The binder covered a largely nonpolar surface of a DUF2591 domain-containing protein from Morganellaceae, where several helices meet an exposed strand edge and charged side chains line the rim. All structures and outcomes here were computed rather than measured, with each effect resting on how a structure prediction model rated the interface.

Target sequence: MNKYTELSDFDINKKVFILNCKDDCIQYKDIKQRTGSLNLFKRQLKASIKYDNEETWEETEWIDFFGHAMAMSLVETNKIAISYVDGIWQCGSGWNVAEDKKLTRAICLAYLLMKDAENEKV

Starting minibinder, 68 residues: SRRPVVISHEVLRDAFSVAEKMERAVENGDLREFGKLLERLSRERATTEDSRVFYFLLIKDGRKILAQ

Structure prediction before any mutation:
């Protein structure tokens, strides 16, 4: 059972953002959700960030890991395999395979599973 | 006989570049530009099975957005 499947797109986007900040030594605060009626807007977030080696906080643009540019970056950086079968996207490999009807959601879910596996190692 | 269609990163990257422009058009409320991008994508000649599958799905989603 995938522990992420019941989360909203916004919640998944937020989890991916937080993990990316940790990987890049970026502090964050004041995460806010984009308003709007379309899922395209509601899944997006904005935050204040500070790189560990800098003194100033800056506000991000709207961040959307479900967006095609950022999702592609996840795929390439993490070597996420992509396949499609019977109306479902399957992303990832081994024990870290996520399924979803939405491709970029499946990509983000696979990334979360991979990071969970990395964090559980001794 | 429904085997998974594996999508290469090359095909994905190419298709995602068009999809990114379509997303920007939606965010800007530019339905004319969105329609032009969708029409261009619909006329593109796919050379592989994975390109055909991916472009078909992207076009279907785009038409759903335009119908709103």
């Amino acid at each position: 059972m995938n522990k992420y499947t019941e989360l909203s797109d916004f919640d998944i986007n937020k989890k991916v953002f937080i993990l990316n900040c940790k990987d890049d030594c970026i502090q964050y605060k004041d995460i806010k959700q984009r308003t709007g009626s379309l899922n395209l807007f509601k899944r997006q977030l904005k935050a204040s960030i500070k790189y560990d080696n800098e003194e100033t906080w800056e506000e991000t643009e709207w961040i959307d890991f479900f967006g095609h540019a950022m999702a592609m970056s996840l795929v390439e950086t993490n070597k996420i395999a992509i396949s499609y079968v019977d109306g479902i996207w399957q992303c990832g490999s081994g024990w870290n395979v996520a399924e979803d009807k939405k491709l970029t959601r499946a990509i983000c879910l696979a990334y979360l599973l991979m990071k969970d596996a990395e964090n559980e190692k001794v | 006989s429904r085997r998974p269609v594996v999508i290469s990163h090359e095909v994905l990257r190419d298709a995602f570049s068009v999809a990114e422009k379509m997303e920007r058009a939606v965010e800007n409320g530019d339905l004319r530009e969105f329609g032009k991008l969708l029409e261009r994508l619909s006329r593109e000649r796919a050379t592989t099975e994975d390109s055909r599958v991916f472009y078909f799905l992207l076009i279907k989603d785009g038409r759903k957005i335009l119908a709103q």

In the starting model, the binder's N-terminal loop paired with the target strand at Ile82 and Tyr84. Binder helix 1 ran across target Val75, Met72 and His68 toward Leu40, while helix 3 covered target Tyr84, Trp89 and Leu103. Each step was compared with the baseline, the best design up to that point.

## Step 1

P4Y/I7N/L12W/F54I was predicted to be strongly deleterious and gave no reliable pose. Binder Pro4, Ile7, Leu12 and Phe54 had all made nonpolar contacts, with Ile7 against target Ile82 and Trp89. A polar residue at 7 or crowding at 12 could explain the loss, although no change was tested alone.

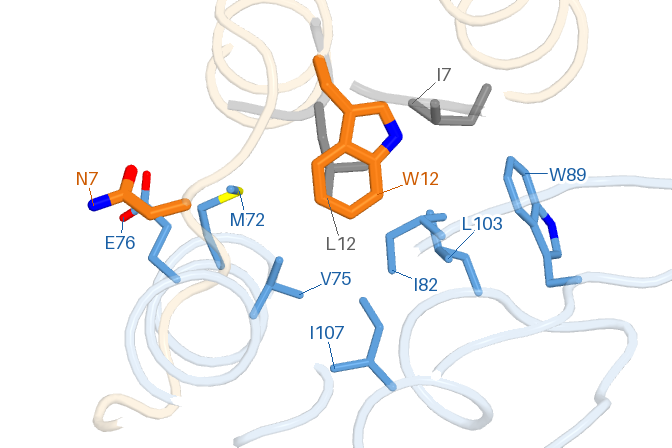
L12W and I7N overlaid on the earlier pose near target Met72, Ile82 and Trp89, with old side chains gray, new ones orange and target residues blue. In every panel, a dashed line is a polar contact in that particular model; some don't hold up in repeat predictions, and the text doesn't count them.

## Step 2

H9Y/F56Q ranked far better and became the baseline. Like the histidine before it, binder Tyr9 lay against target Val75 and Lys79 and hydrogen-bonded to the Ile80 backbone. Position 56, in helix 3, had no persistent target contact before or after, so the contacts did not explain the gain.

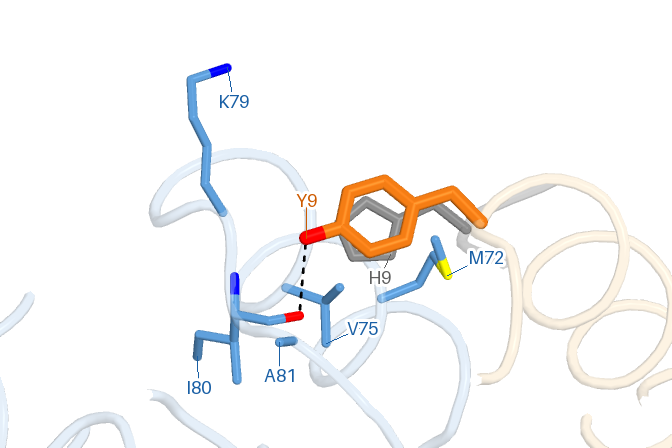
H9Y beside target Val75, Lys79 and Ile80.

## Step 3

Y9E/A19E ranked far worse, and the binder could not be placed confidently. Both changes put carboxylates at packing sites on helix 1, one facing target Val75 and the other His68. Partly burying these charges may have been costly.

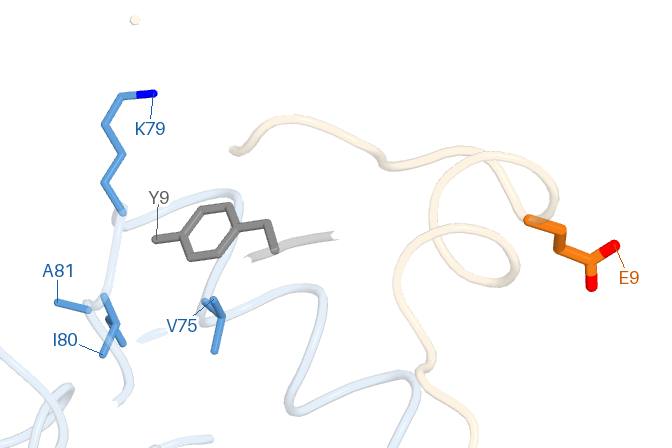
Y9E overlaid on the earlier pose near target Val75, Lys79 and Ile80.

## Step 4

Y9F/Q56F was predicted to be harmful. Binder Phe9 still rested on target Val75 and Lys79 but, lacking a hydroxyl, touched Ile80 without a hydrogen bond. Because Q56F also undid part of step 2, the decline could not be assigned to that lost bond.

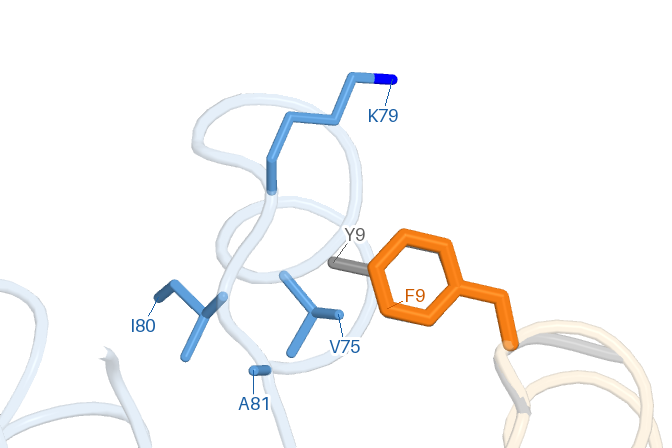
Y9F with target Val75, Lys79 and Ile80.

## Step 5

The pair Y9E/V26L ranked worse. Binder Glu9 gave up the tyrosine's contacts and lay against target Glu76, a plausibly unfavorable meeting of like charges. Val26 had only grazed target Leu40, and the longer leucine found no lasting contact.

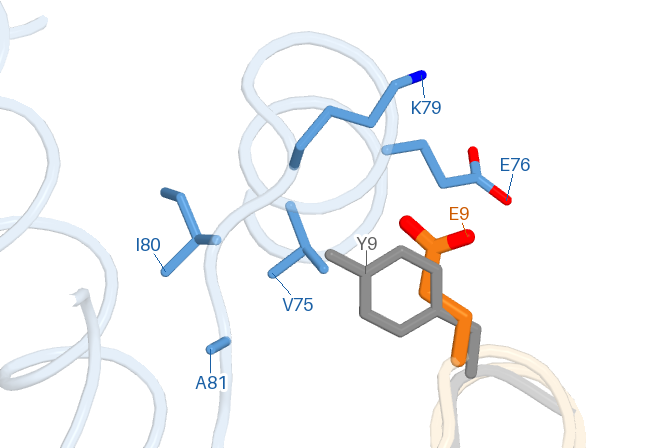
Y9E near target Val75, Glu76 and Lys79.

## Step 6

A strongly deleterious effect was predicted for V5S/L12V. Binder Ser5 lost the backbone hydrogen bond to target Tyr84, perhaps because serine favors an extended strand less than valine does. The shorter Val12 kept target Met72 but exchanged Val75 for Ile82. Gains elsewhere, including a salt bridge from binder Glu27 to target Arg34, did not compensate.

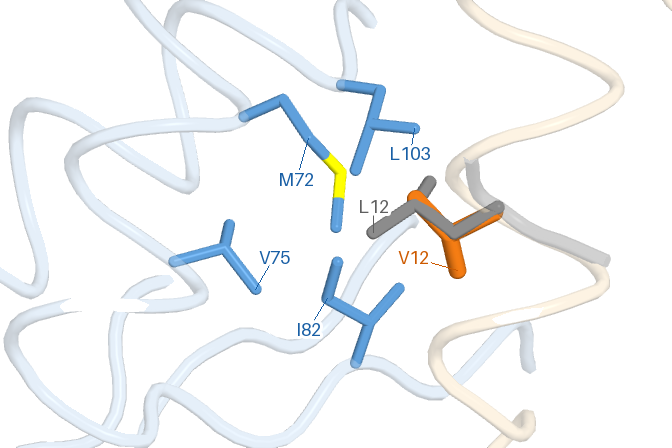
L12V among target Met72, Val75 and Ile82.

## Step 7

F16N/A19I/E20A/E27A ranked far worse, leaving the pose uncertain. Binder Phe16 had sat among target His68, Met72, Leu103, Thr104 and Ile107, a pocket that a small polar asparagine would probably fill poorly. The other changes, facing target His68, Ala69 and Leu40, may also have contributed.

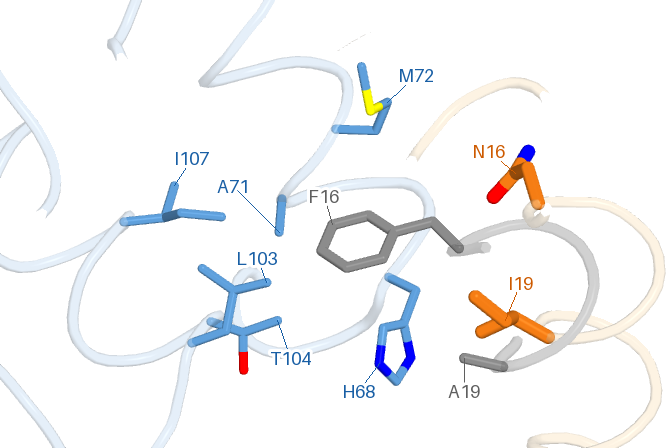
F16N and A19I overlaid on the earlier pose near target His68, Met72 and Leu103.

## Step 8

Y9D/L57M was predicted to be deleterious. The short, charged Asp9 made no consistent contact with the target. In helix 3, Met57 retained target Tyr84 but lost Trp89, so reduced packing at either site could have been responsible.

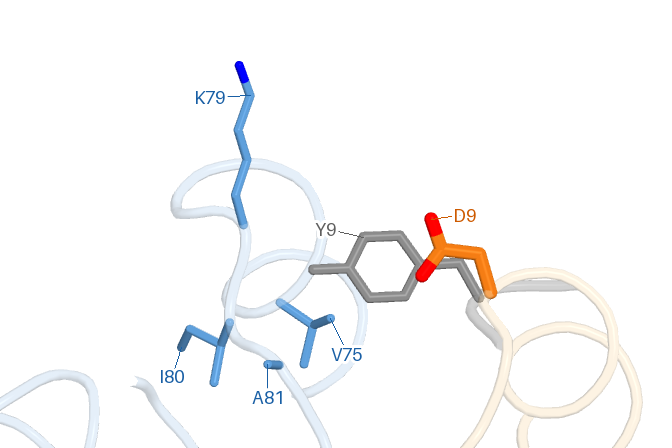
Y9D with target Val75, Lys79 and Ile80.

## Step 9

L12I/A19V ranked far worse and yielded no dependable complex. Binder Leu12 had contacted target Met72 and Val75, and Ala19 had met His68. Both replacements branch at the beta carbon, which may have suited neither the helix nor its close fit to the target.

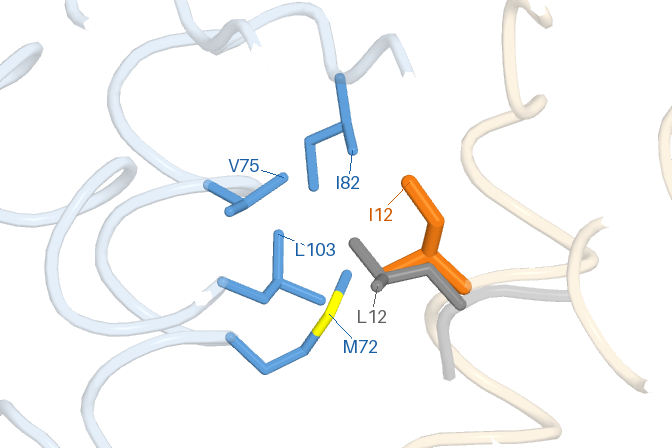
L12I near target Met72, Val75 and Ile82.

## Step 10

The prediction for P4K/F16I was strongly harmful, with no trustworthy pose. Binder Pro4 had rested on target Val85, and lysine may have loosened that loop. Isoleucine kept position 16 hydrophobic but lacked the ring that had spanned target His68, Met72 and Leu103.

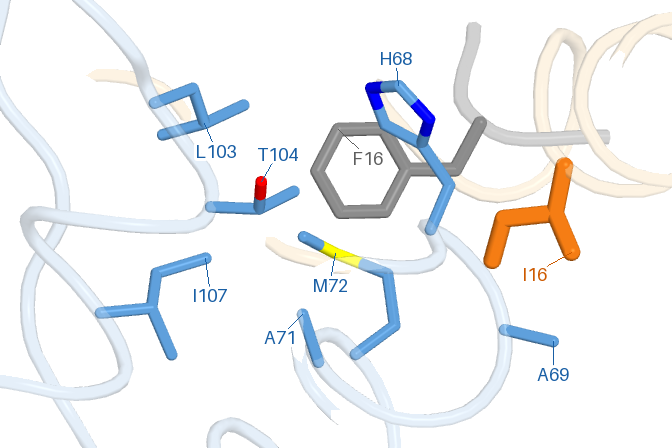
F16I among target His68, Met72, Leu103 and Ile107.

## Step 11

A19R/E20W ranked far worse. Binder Arg19 still contacted target His68, and Trp20 lay on Ala69. Farther along helix 1, however, Tyr9 lost its contacts with target Lys79 and Ile80, and binder Arg13 lost its salt bridge to target Glu76. The two bulky residues may have displaced the helix.

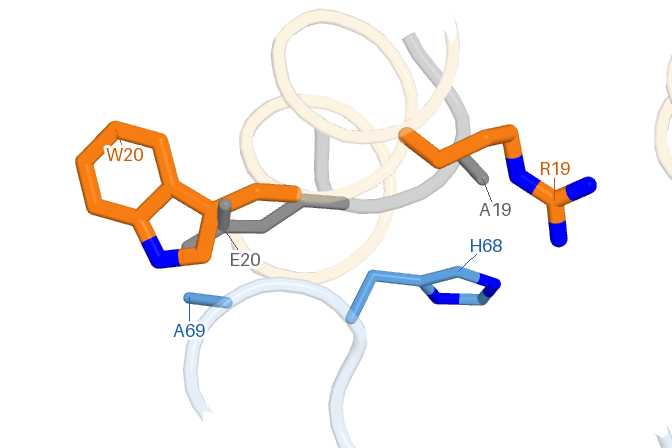
E20W and A19R beside target His68 and Ala69.

## Step 12

L12A/A19G/L57N/I59V was predicted to be highly deleterious, and no clear pose emerged. The first three changes removed nonpolar surface that had faced target Met72, His68 and Trp89, respectively, and glycine may also have destabilized helix 1. Binder Ile59 had made no regular target contact.

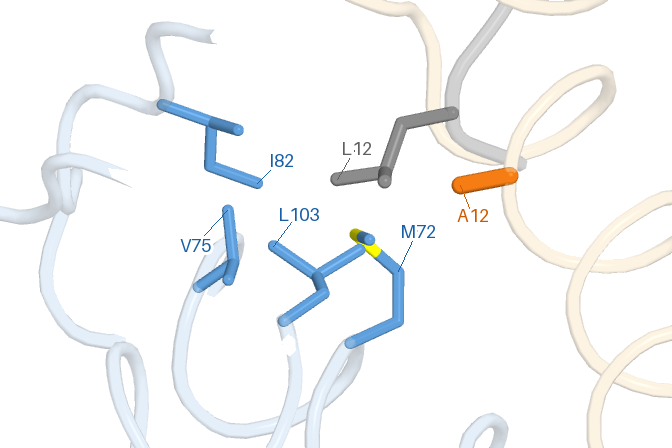
L12A near target Met72, Val75 and Ile82.

## Step 13

With A19Q/E23A, the design ranked far worse and could not be positioned reliably. Binder Glu23 had formed a salt bridge with target Arg43 and a hydrogen bond with His68, neither of which a methyl side chain can make. Glutamine may also have been too large for the space between helix 1 and target His68.

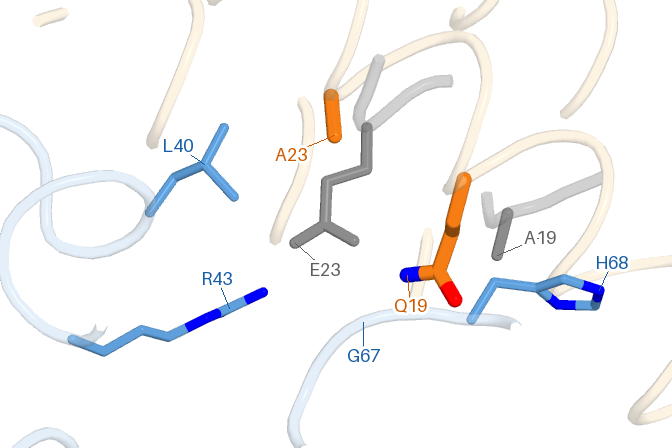
E23A and A19Q with target Leu40, Arg43 and His68.

## Step 14

E20D/F54M was predicted to be beneficial, and both changes were carried forward. Binder Asp20, like the glutamate, only brushed target His68 and Ala69. In helix 3, the flexible Met54 kept target Trp89 but lost Leu103. These contacts offered no clear reason for the improvement.

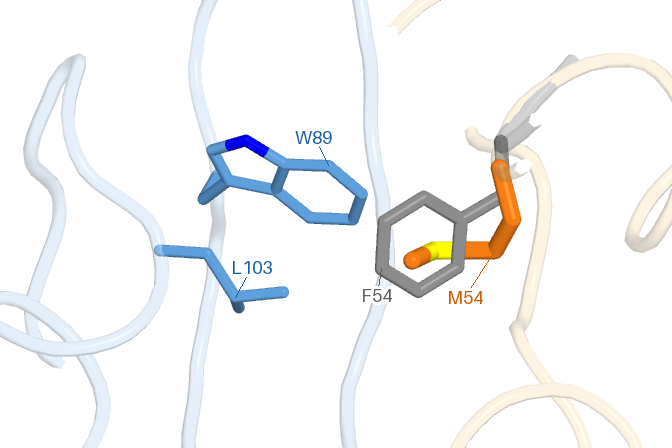
F54M beside target Trp89 and Leu103.

## Step 15

V5A/I7K ranked far worse, without a credible pose. Both loop residues had made backbone hydrogen bonds to the target strand. Alanine is a poorer strand former than valine, and lysine would bring a charge against target Ile82 and Trp89, so either could have disrupted the pairing.

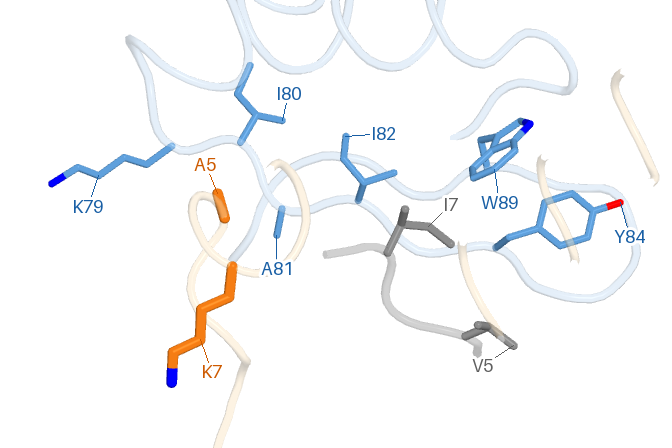
V5A and I7K overlaid on the earlier pose near target Ile82, Tyr84 and Trp89.

## Step 16

V6E/Y9L was predicted to be neutral and was not retained. Binder position 6 remained at the fringe of target Ile82 and Ser83. Leu9 traded the tyrosine's contacts, including its hydrogen bond, for packing against target Met72, suggesting that an aliphatic side chain could serve about as well.

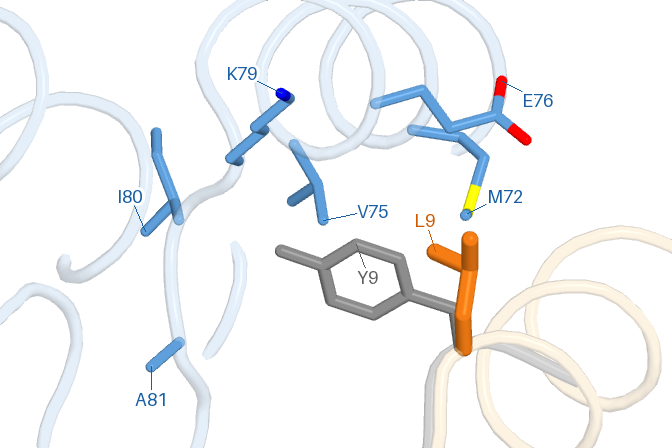
Y9L near target Met72, Val75 and Ile80.

## Step 17

L12Y/V26E ranked far worse. Binder Tyr12 added a contact with target Leu103 and a hydrogen bond to the Met72 backbone, while binder Glu26 settled on target Leu40. However, binder Tyr9 shifted from target Val75 and Lys79 toward Met72 and Glu76. The larger ring at 12 may have distorted the fit despite its extra contacts.

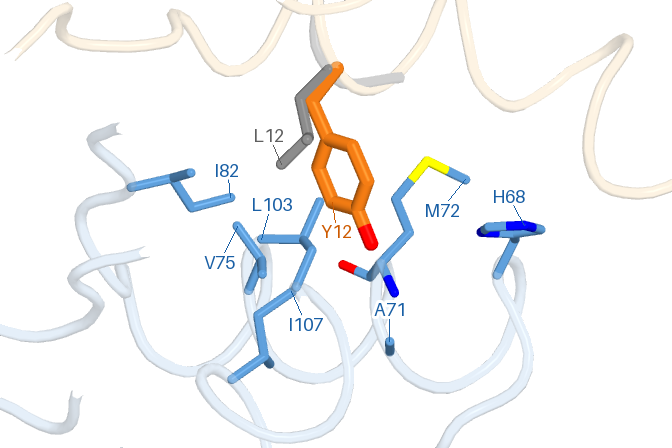
L12Y among target Met72, Val75, Ile82 and Leu103.

## Step 18

R2K/Y9I/D20S/E23D was predicted to be helpful and became the baseline. Binder Lys2 kept the contact with target Asp86, Ile9 moved onto target Met72, and the small Ser20 fitted against target His68 and Ala69. Binder Asp23 lost target Leu40 and the Arg43 salt bridge, but hydrogen-bonded to both the backbone and side chain of His68 and no longer lay near the like charge of target Asp64. A closer fit around His68 may have helped, although no change was isolated.

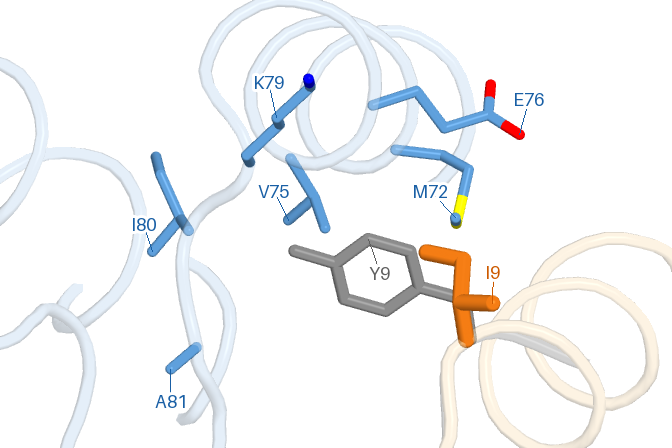
Y9I near target Met72, Val75 and Ile80.

## Step 19

K2V/L57W was predicted to be harmless but brought no gain, so the baseline stood. Binder Trp57 kept target Tyr84 and Trp89 and reached Lys102 and Leu103, while binder Asp61 gained a salt bridge to that lysine. Val2 only skimmed target Val85 and Asp86. The changes may have offset each other, or both mattered little.

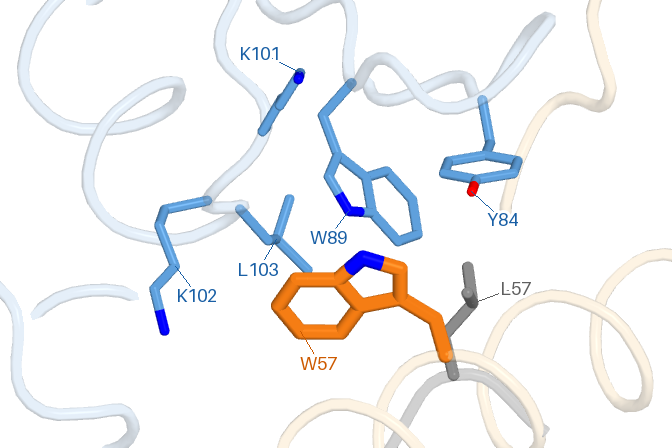
L57W with target Tyr84, Trp89, Lys102 and Leu103.

## Final design

The best design came from step 18 and ranked far better than the start, with a confidently predicted interface. It carried R2K/H9I/E20S/E23D/F54M/F56Q.

Final sequence: SKRPVVISIEVLRDAFSVASKMDRAVENGDLREFGKLLERLSRERATTEDSRVMYQLLIKDGRKILAQ

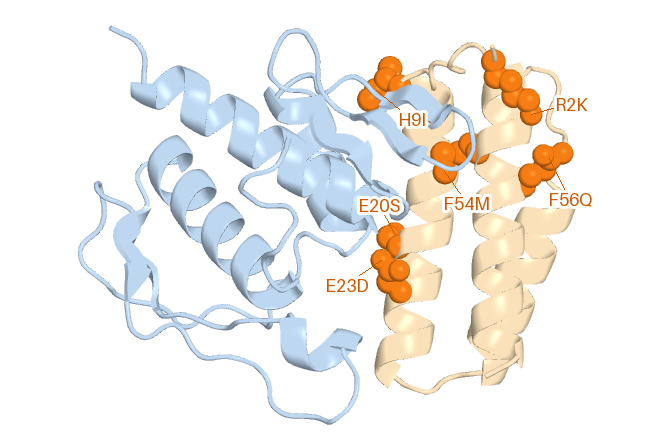
The final complex, with the target pale blue, the binder pale orange and side chains that differ from the start shown as orange spheres.

Because every step combined changes, the preferences at single positions remained inferences. The predictions favored a binder that paired with the target strand through nonpolar, strand-forming Val5 and Ile7, and filled the hydrophobic surface around target Met72 with Leu12 and Phe16. Binder position 9 accepted tyrosine, leucine or isoleucine, and nearby Arg13 supplied a salt bridge to target Glu76. Against target His68, the favored binder residues were compact: Ala19, Ser20 and a hydrogen-bonding Asp23. Helix 3 covered target Tyr84 and Trp89 with hydrophobic side chains at 53, 54 and 57, and every improved design had glutamine at 56.

The predictions disfavored designs with acidic residues at 9, polar residues at 7, or any tested replacement of Val5, Leu12, Phe16 or Ala19, even when a larger side chain added contacts.